Interviewer: What is the target, and where does the binder sit?

Designer: It is Pyocin R2_PP, a putative tail fiber protein from Methylobacterium, possibly just one domain. A 66-residue minibinder lies against a largely hydrophobic helical face and neighboring strands and loops. All structures and outcomes here are computed predictions, untested by experiment.

Interviewer: The target sequence is: MSDPLVITLTRPGLAACVRAQGDGLQAVVDRVAVGRGLNTAGTYGGYTPSKDATSLQNEVIRVPLISGSKLGAPGEARFRVLAEVPKTSSPAEYAIREVGFFLTDGTLLALWSDPTPGFVLASKTALSDVALSLDLVLDQIPTGSLTLTVLDPEIPEWAATIAELLATAARTFSADLAQEQRMCAHGIY

The starting binder is: SKPFRLFRFAVRLIRQEYNQRKGRPQDDDEEIDYIVDELLKENGVDGELSPEKFKEILLQFIEELQ

Computed backbone of the complex, before any changes:
Amino acid sequence: MSDPLVITLTRPGLAACVRAQGDGLQAVVDRVAVGRGLNTAGTYGGYTPSKDATSLQNEVIRVPLISGSKLGAPGEARFRVLAEVPKTSSPAEYAIREVGFFLTDGTLLALWSDPTPGFVLASKTALSDVALSLDLVLDQIPTGSLTLTVLDPEIPEWAATIAELLATAARTFSADLAQEQRMCAHGIY
Amino acid sequence: SKPFRLFRFAVRLIRQEYNQRKGRPQDDDEEIDYIVDELLKENGVDGELSPEKFKEILLQFIEELQ
């Protein structure tokens, strides 16, 4: 199973969810952004996201959601989001070290980055698109205050099927990795 | 078409997960297109891709990769 990203809810994002609930509405996620991370003297790296963040450190592109599947009970903010960074987009090559979820009003709802040295979520090149499957799980917002909008709302059954397939792949491939990790750990220690 | 675009997307995601877990380089689009074409041909897809066939083919693909 893929390790889920630990997503940081921003204070502006929480405020947007609270305001939407108070108005009888929902906050709506419509974009995923990727970025290069924190630039320290010309070297990009991951970082610990601030709850006061209003932007990524070095955003490259925002893309619409291809799909969003609900994972939890009704009203829970638990979604699997599918998105794609096109190979034709600029710049041609970079490492993805941060992800942001944006509301329709432009608010950065939540973000991910990882300060672990050398950690890269994925590498974008000119030769292949980058497919992203991201779990957006927020348990500190009002129940029912958040939803998604996707590029093509007529494909919800395909989105659910893709989510099942990815879960299966993660379990299948992680079983092999977990065995390799156990063997490596015994040999190292 | 939309089902075939989603099929290609799913193949890429599964392949990305596999390569990442095995420490292998990621595939370029030519390799992904080859895998997609082979999967569709092997399973007799002749112009339409049902949701059932979509899932069946990709589950088999995951099993073949492990």

The first trial changes the binder's F to L at position 9, in helix 1, and P to R at 51, in helix 3. F9 touches target I66, L82, A83, E84 and A131; P51 touches target W158. I only have budget for improvements. Does this qualify?

Designer: It qualifies; predicted binding goes up, and this becomes the working design. L9 keeps target L82 and E84, while R51 lies along target E157 and W158 and hydrogen-bonds to T161. Arginine's reach may help, though either mutation could be responsible.

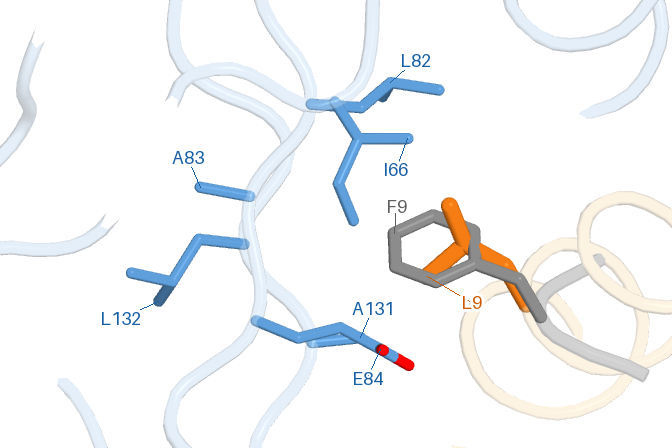
F to L at position 9, with the old side chain gray, the new orange, and target residues including L82 and E84 blue. Throughout, dashed lines are the polar contacts of just the one model drawn; the discussion ignores those that don't recur across predictions.

Interviewer: Next come R to F at 8, which grazes target D129, and L to Y at 58, which rests on target L165. True or false: this outperforms the working design.

Designer: False, it is predicted to underperform badly. No reliable pose emerges. Tyrosine may crowd the target helix, but its effect isn't isolated.

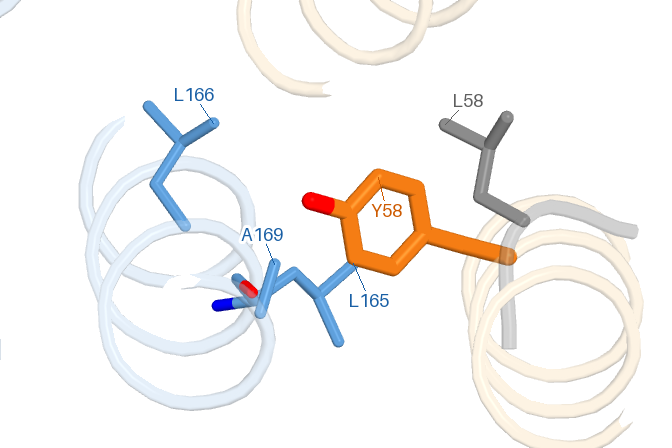
L to Y at position 58, near target L165, L166 and A169.

Interviewer: Binder D29, in helix 2, salt-bridges target K87 and hydrogen-bonds to the backbone of target L127 and D129, close to D129's negative charge. Does D to K at 29 leave binding intact?

Designer: No, it severely impairs predicted binding, leaving the binder's placement uncertain. Lysine may be too long for this loop and repelled by target K87.

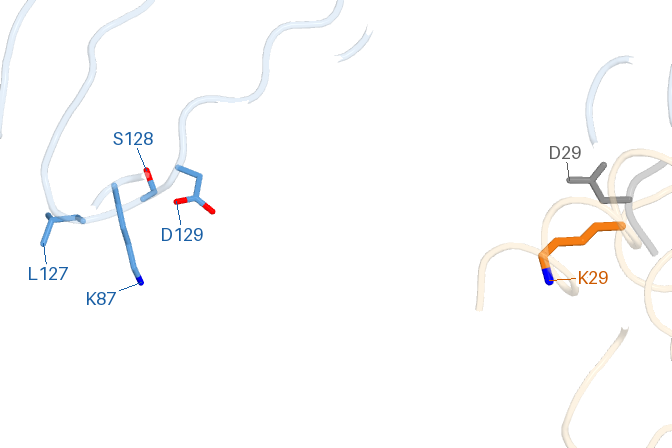
D to K at position 29, near target K87 and D129.

Interviewer: In helix 1, E17 touches target A170 and F173, while R21 touches F173 and hydrogen-bonds to target S174. Could E to Y at 17 with R to K at 21 weaken the interaction?

Designer: Unlikely; it is expected to stay similar, so neither is kept. Y17 adds target M1 and A169, while K21 loses the hydrogen bond and only grazes target F173 and Q179. Gain and loss may cancel.

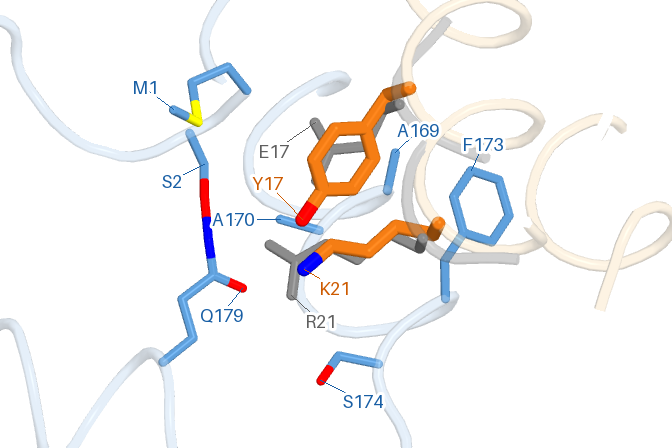
E to Y at position 17 and R to K at 21, near target M1, A170, F173 and S174.

Interviewer: If we make L to Y at 9, against target L82 and E84, and L to W at 59, against target L165 and T168, do we lose affinity?

Designer: Yes, predicted affinity falls sharply, with no dependable pose. Since the starting phenylalanine fits at 9, I suspect tyrosine's hydroxyl or the bulk at 59.

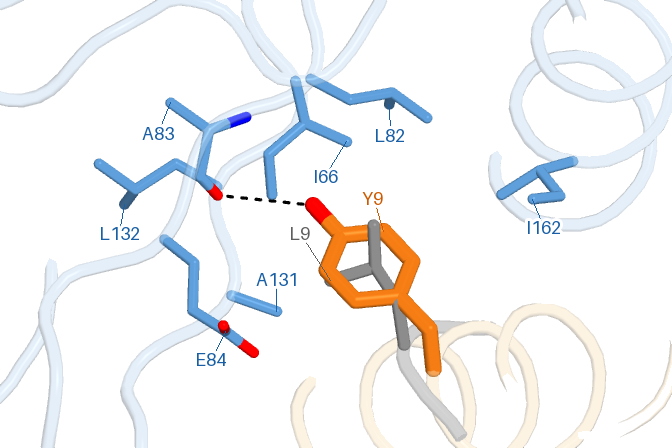
L to Y at position 9, near target I66, L82 and E84.

Interviewer: Take R to L at 12 and R to F at 21. R12 touches target A131 and hydrogen-bonds to target D129's backbone; R21 bonds to target S174. Does this earn a place in my budget?

Designer: It doesn't; computed binding drops steeply. L12 only brushes target A131, and F21 lies against target F173 and M183. Binder Q16 also loses its hydrogen bond. Hydrophobic contact apparently cannot replace these polar links.

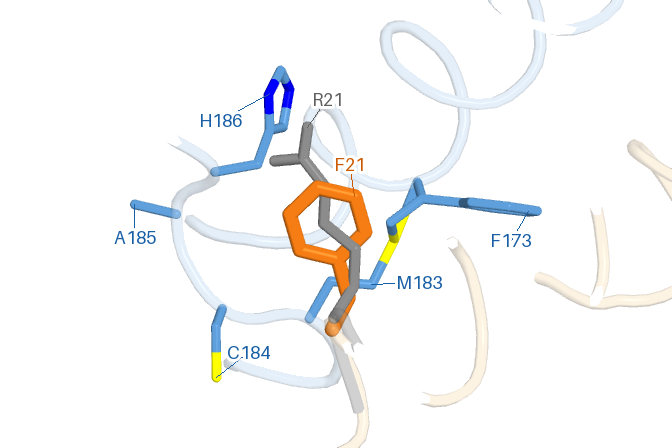
R to F at position 21, near target F173 and M183, with the old binder overlaid on the new pose.

Interviewer: Now L to D at 13, which touches target A131 and L166, and D to E at 29, the partner of target K87. True or false: this beats the working design.

Designer: False, it is predicted to do far worse, and has no trustworthy pose. Burying a charge at 13 is probably costly, and glutamate's extra length may disturb the loop contacts.

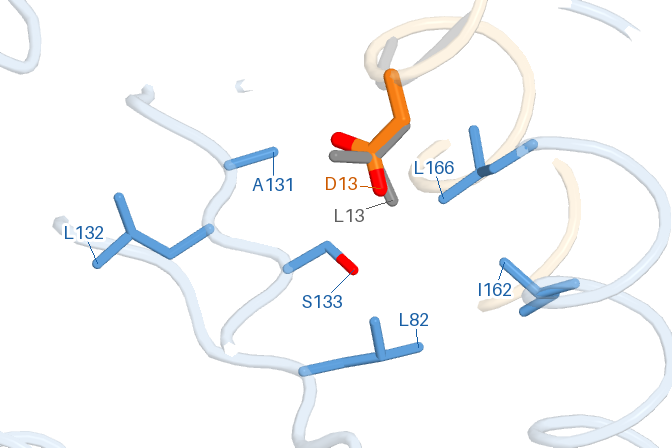
L to D at position 13, overlaid on the earlier pose, near target A131 and L166.

Interviewer: Suppose D to K at 29, beside target K87, comes with Q to N at 66, the binder's last residue, which touches target T172 and D176. Is binding intact?

Designer: No, modelled binding is badly impaired and the pose unresolved. Lysine at 29 does that alone, so we learn little about position 66.

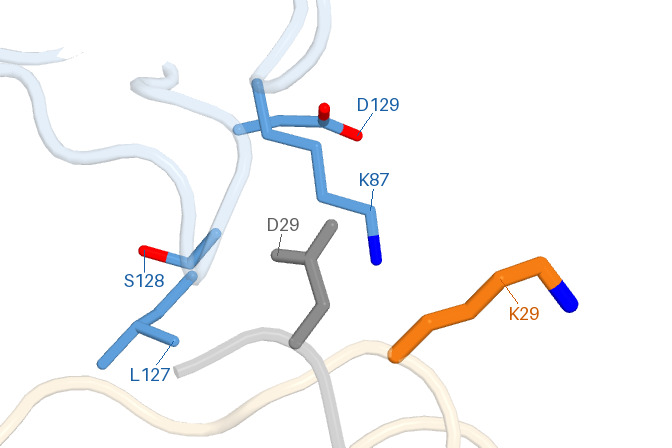
D to K at position 29, near target K87, S128 and D129.

Interviewer: Could L to F at 13, against target A131 and L166, weaken the interaction when paired with S to F at 50, a loop position skimming target W158?

Designer: Yes, it is expected to weaken it greatly. The new contacts can't be read reliably, though a ring at 13 may not fit between the target's strand and helix.

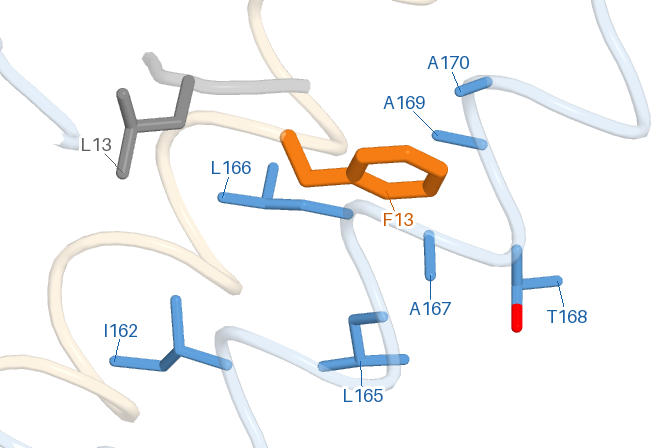
L to F at position 13, overlaid on the earlier pose, near target L165, L166 and A169.

Interviewer: With I to M at 14, which touches target F173, and L to V at 59, which touches target L165 and T168, do we lose affinity?

Designer: Yes, predicted affinity falls. M14 shifts to target L165, which V59 hardly reaches, and binder I62 loses target F173. Looser packing along the target helix is a plausible cause, despite some new contacts elsewhere.

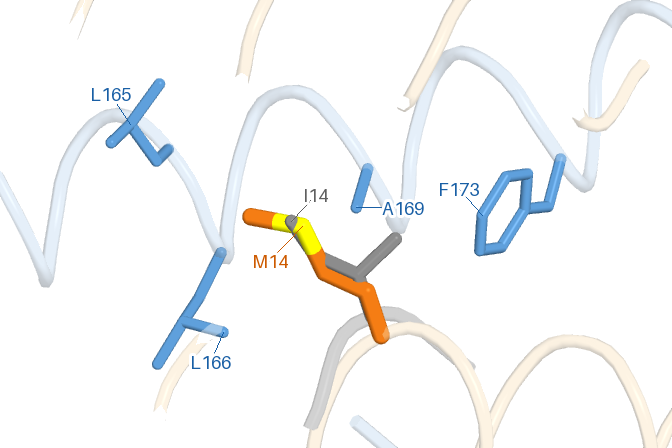
I to M at position 14, near target L165 and F173.

Interviewer: Consider D to G at 29, on the target loop beside K87, and L to M at 65, on target F173. Does that qualify as an improvement?

Designer: It doesn't; predicted binding goes far down. M65 still touches target F173, but G29 loses the salt bridge and hydrogen bonds, merely skimming target L127 and S128. That points toward glycine, which lacks a side chain and can loosen a helix.

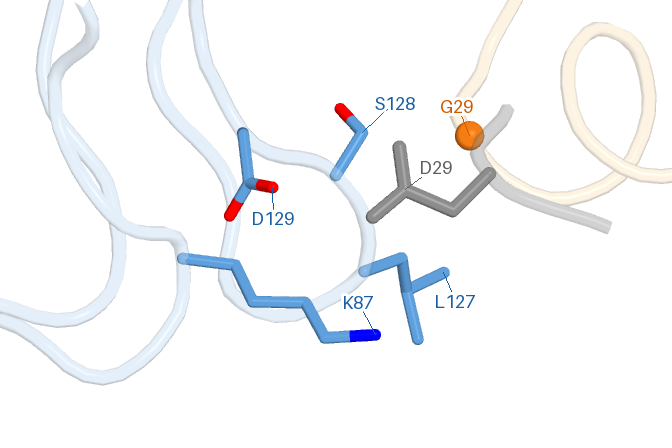
D to G at position 29, near target K87, L127 and S128.

Interviewer: Next are I to Q at 14 and I to F at 62. Both isoleucines touch target F173, and I62 also meets target L165, A169 and T172. True or false: this binds better.

Designer: False, it is predicted to bind far worse. Q14 just grazes target A169, while F62 meets target L165, L166 and A169. Neither holds target F173, and binder Y18 loses it too, so uncovering that ring probably contributes.

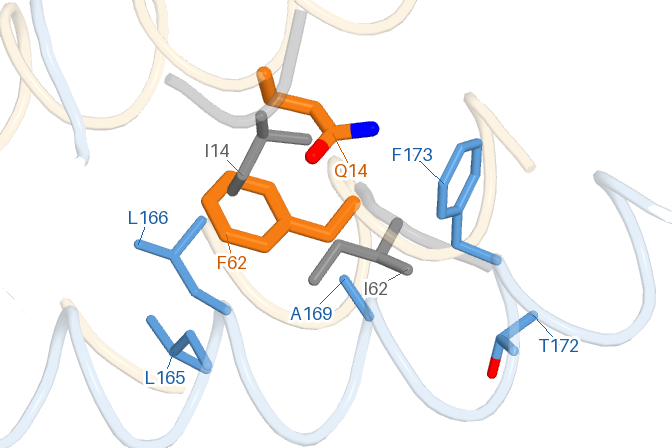
I to F at position 62 and I to Q at 14, near target L165, A169 and F173.

Interviewer: Does D to N at 29 leave binding intact? The aspartate pairs with target K87 and sits near target D129.

Designer: Yes, and it improves predicted binding, so N29 joins the working design. The salt bridge goes, but the backbone hydrogen bonds remain and another bond forms to target D129. Binder R8 and R51 gain salt bridges to target E84 and E157, respectively. Asparagine likely removes repulsion while preserving a shape that lysine, glutamate and glycine lack.

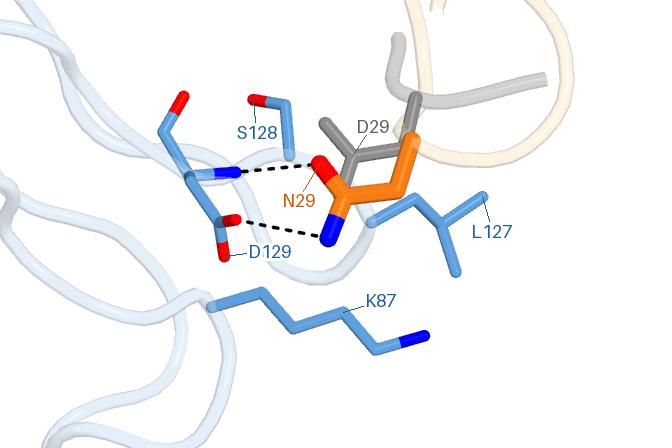
D to N at position 29, near target K87, L127 and D129.

Interviewer: Binder F54, in helix 3, sits against target W158, T161, I162 and L165. Could F to M at 54 weaken the interaction?

Designer: Yes, the predicted weakening is large, and no convincing pose appears. The ring's broad hydrophobic surface may matter, at least in this sequence context.

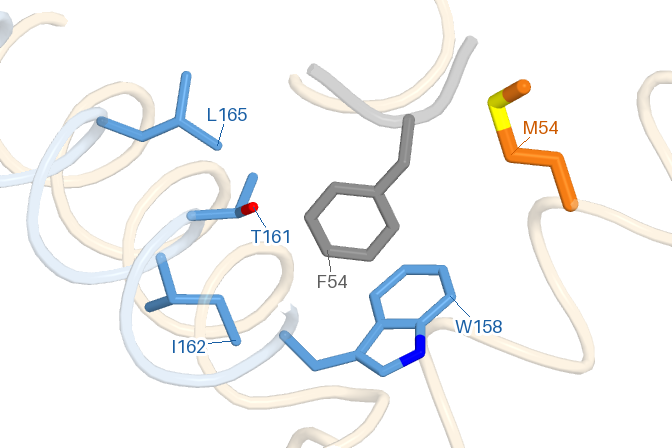
F to M at position 54, overlaid on the earlier pose, near target W158, I162 and L165.

Interviewer: If we combine that same F to M at 54 with L to Q at 65, which touches target F173, do we lose affinity?

Designer: No, we gain predicted affinity, and both mutations enter the working design. M54 keeps target W158, T161 and I162, and Q65 still touches target F173. Binder I14 gains target A169, and binder E17 gains target L166. Since M54 alone fares badly, Q65 makes the difference in its presence, but the contacts don't explain such a reversal.

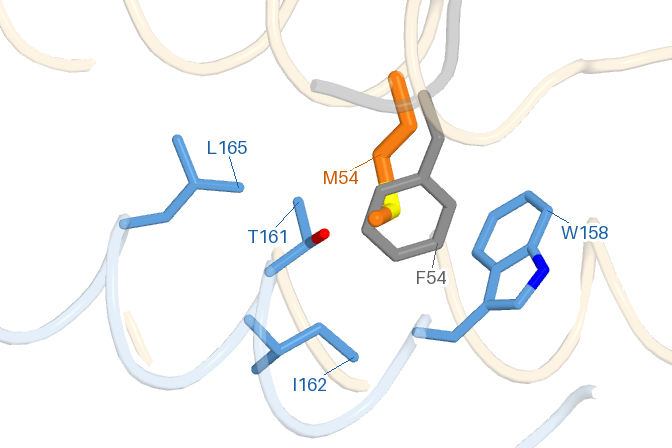
F to M at position 54, near target W158, T161 and I162.

Interviewer: Now P to T at 3, which touches target W158, and N to D at 29, which hydrogen-bonds to target D129. Is this worth my budget?

Designer: It isn't; computed binding goes down. T3 adds target I155, and D29 regains its bridge to target K87 along with the like charge of target D129 nearby. This fits the preference for asparagine, though T3 may contribute.

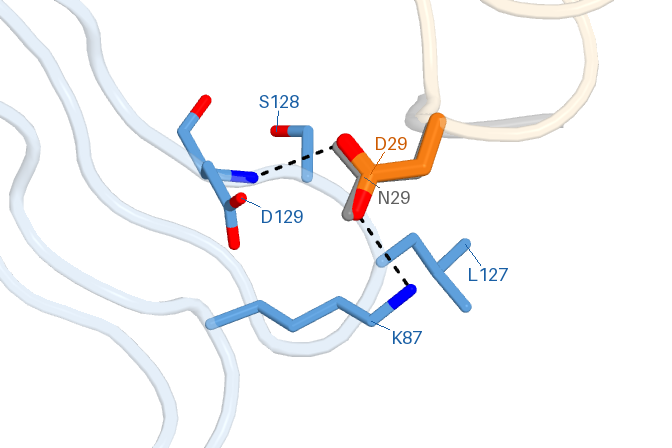
N to D at position 29, near target K87 and D129.

Interviewer: Take E to L at 17, against target L166, A170 and F173, and L to I at 58, against target L165. True or false: this outperforms the working design.

Designer: False, it is predicted to fall far behind, without a settled pose. Position 17 may need a polar tip, which glutamate and tyrosine share, or isoleucine's branching may fit poorly at 58.

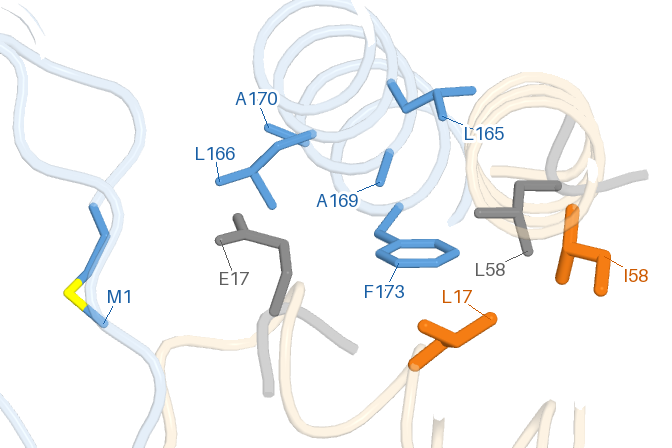
E to L at position 17 and L to I at 58, overlaid on the earlier pose, near target L165, A170 and F173.

Interviewer: Binder Q16, in helix 1, touches target A131 and hydrogen-bonds to its backbone. Does Q to V at 16 leave binding intact?

Designer: No, it impairs predicted binding. V16 makes no lasting contact with the target. Valine is short and its side chain cannot hydrogen-bond, which likely explains the loss.

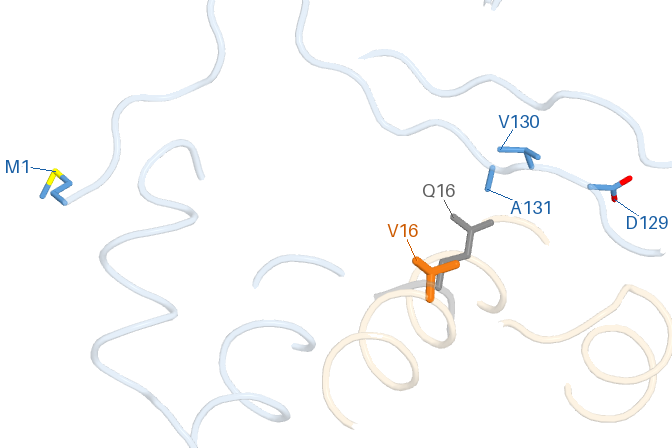
Q to V at position 16, near target V130 and A131.

Interviewer: Which design comes out best overall?

Designer: The one carrying F to L at 9, D to N at 29, P to R at 51, F to M at 54 and L to Q at 65. Its predicted binding is far better than the starting binder's, and its interface is modelled with confidence.

Its sequence is: SKPFRLFRLAVRLIRQEYNQRKGRPQDDNEEIDYIVDELLKENGVDGELSREKMKEILLQFIEEQQ

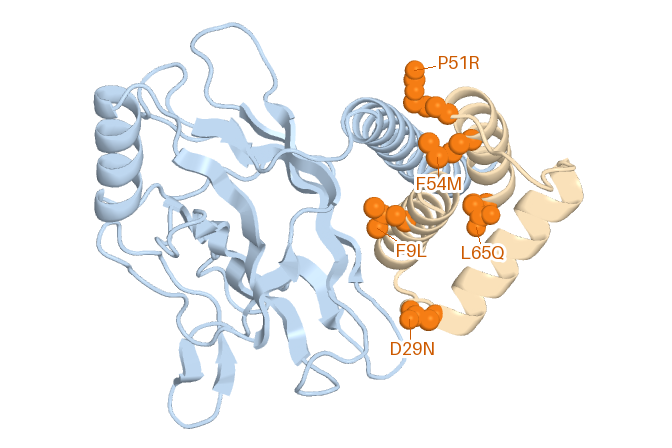
The whole final complex, with the target pale blue, the binder pale orange and side chains that differ from the start as orange spheres.

Interviewer: So what does this target want from a binder?

Designer: The predictions favor snug hydrophobic packing along the target helix from W158 to F173, supplied by binder L6, L13, I14, L58, L59 and I62. They also favor keeping target F173 covered, with help from binder E17, Y18 and R21.

Around that core, they favor well-placed polar groups: glutamine at 16 for target A131's backbone, neutral asparagine at 29 beside target D129, and arginines at 12 and 21 reaching target D129 and S174. Binder L9 and R51 are supported only as a pair, and M54 only alongside Q65.

The clearest things to avoid are lysine at 29, valine at 16 and methionine at 54 on its own. The predictions also lean against a charge at 13, glycine at 29, and aromatic rings at 13, 58, 59 or 62, although those warnings come from paired mutations and are less certain.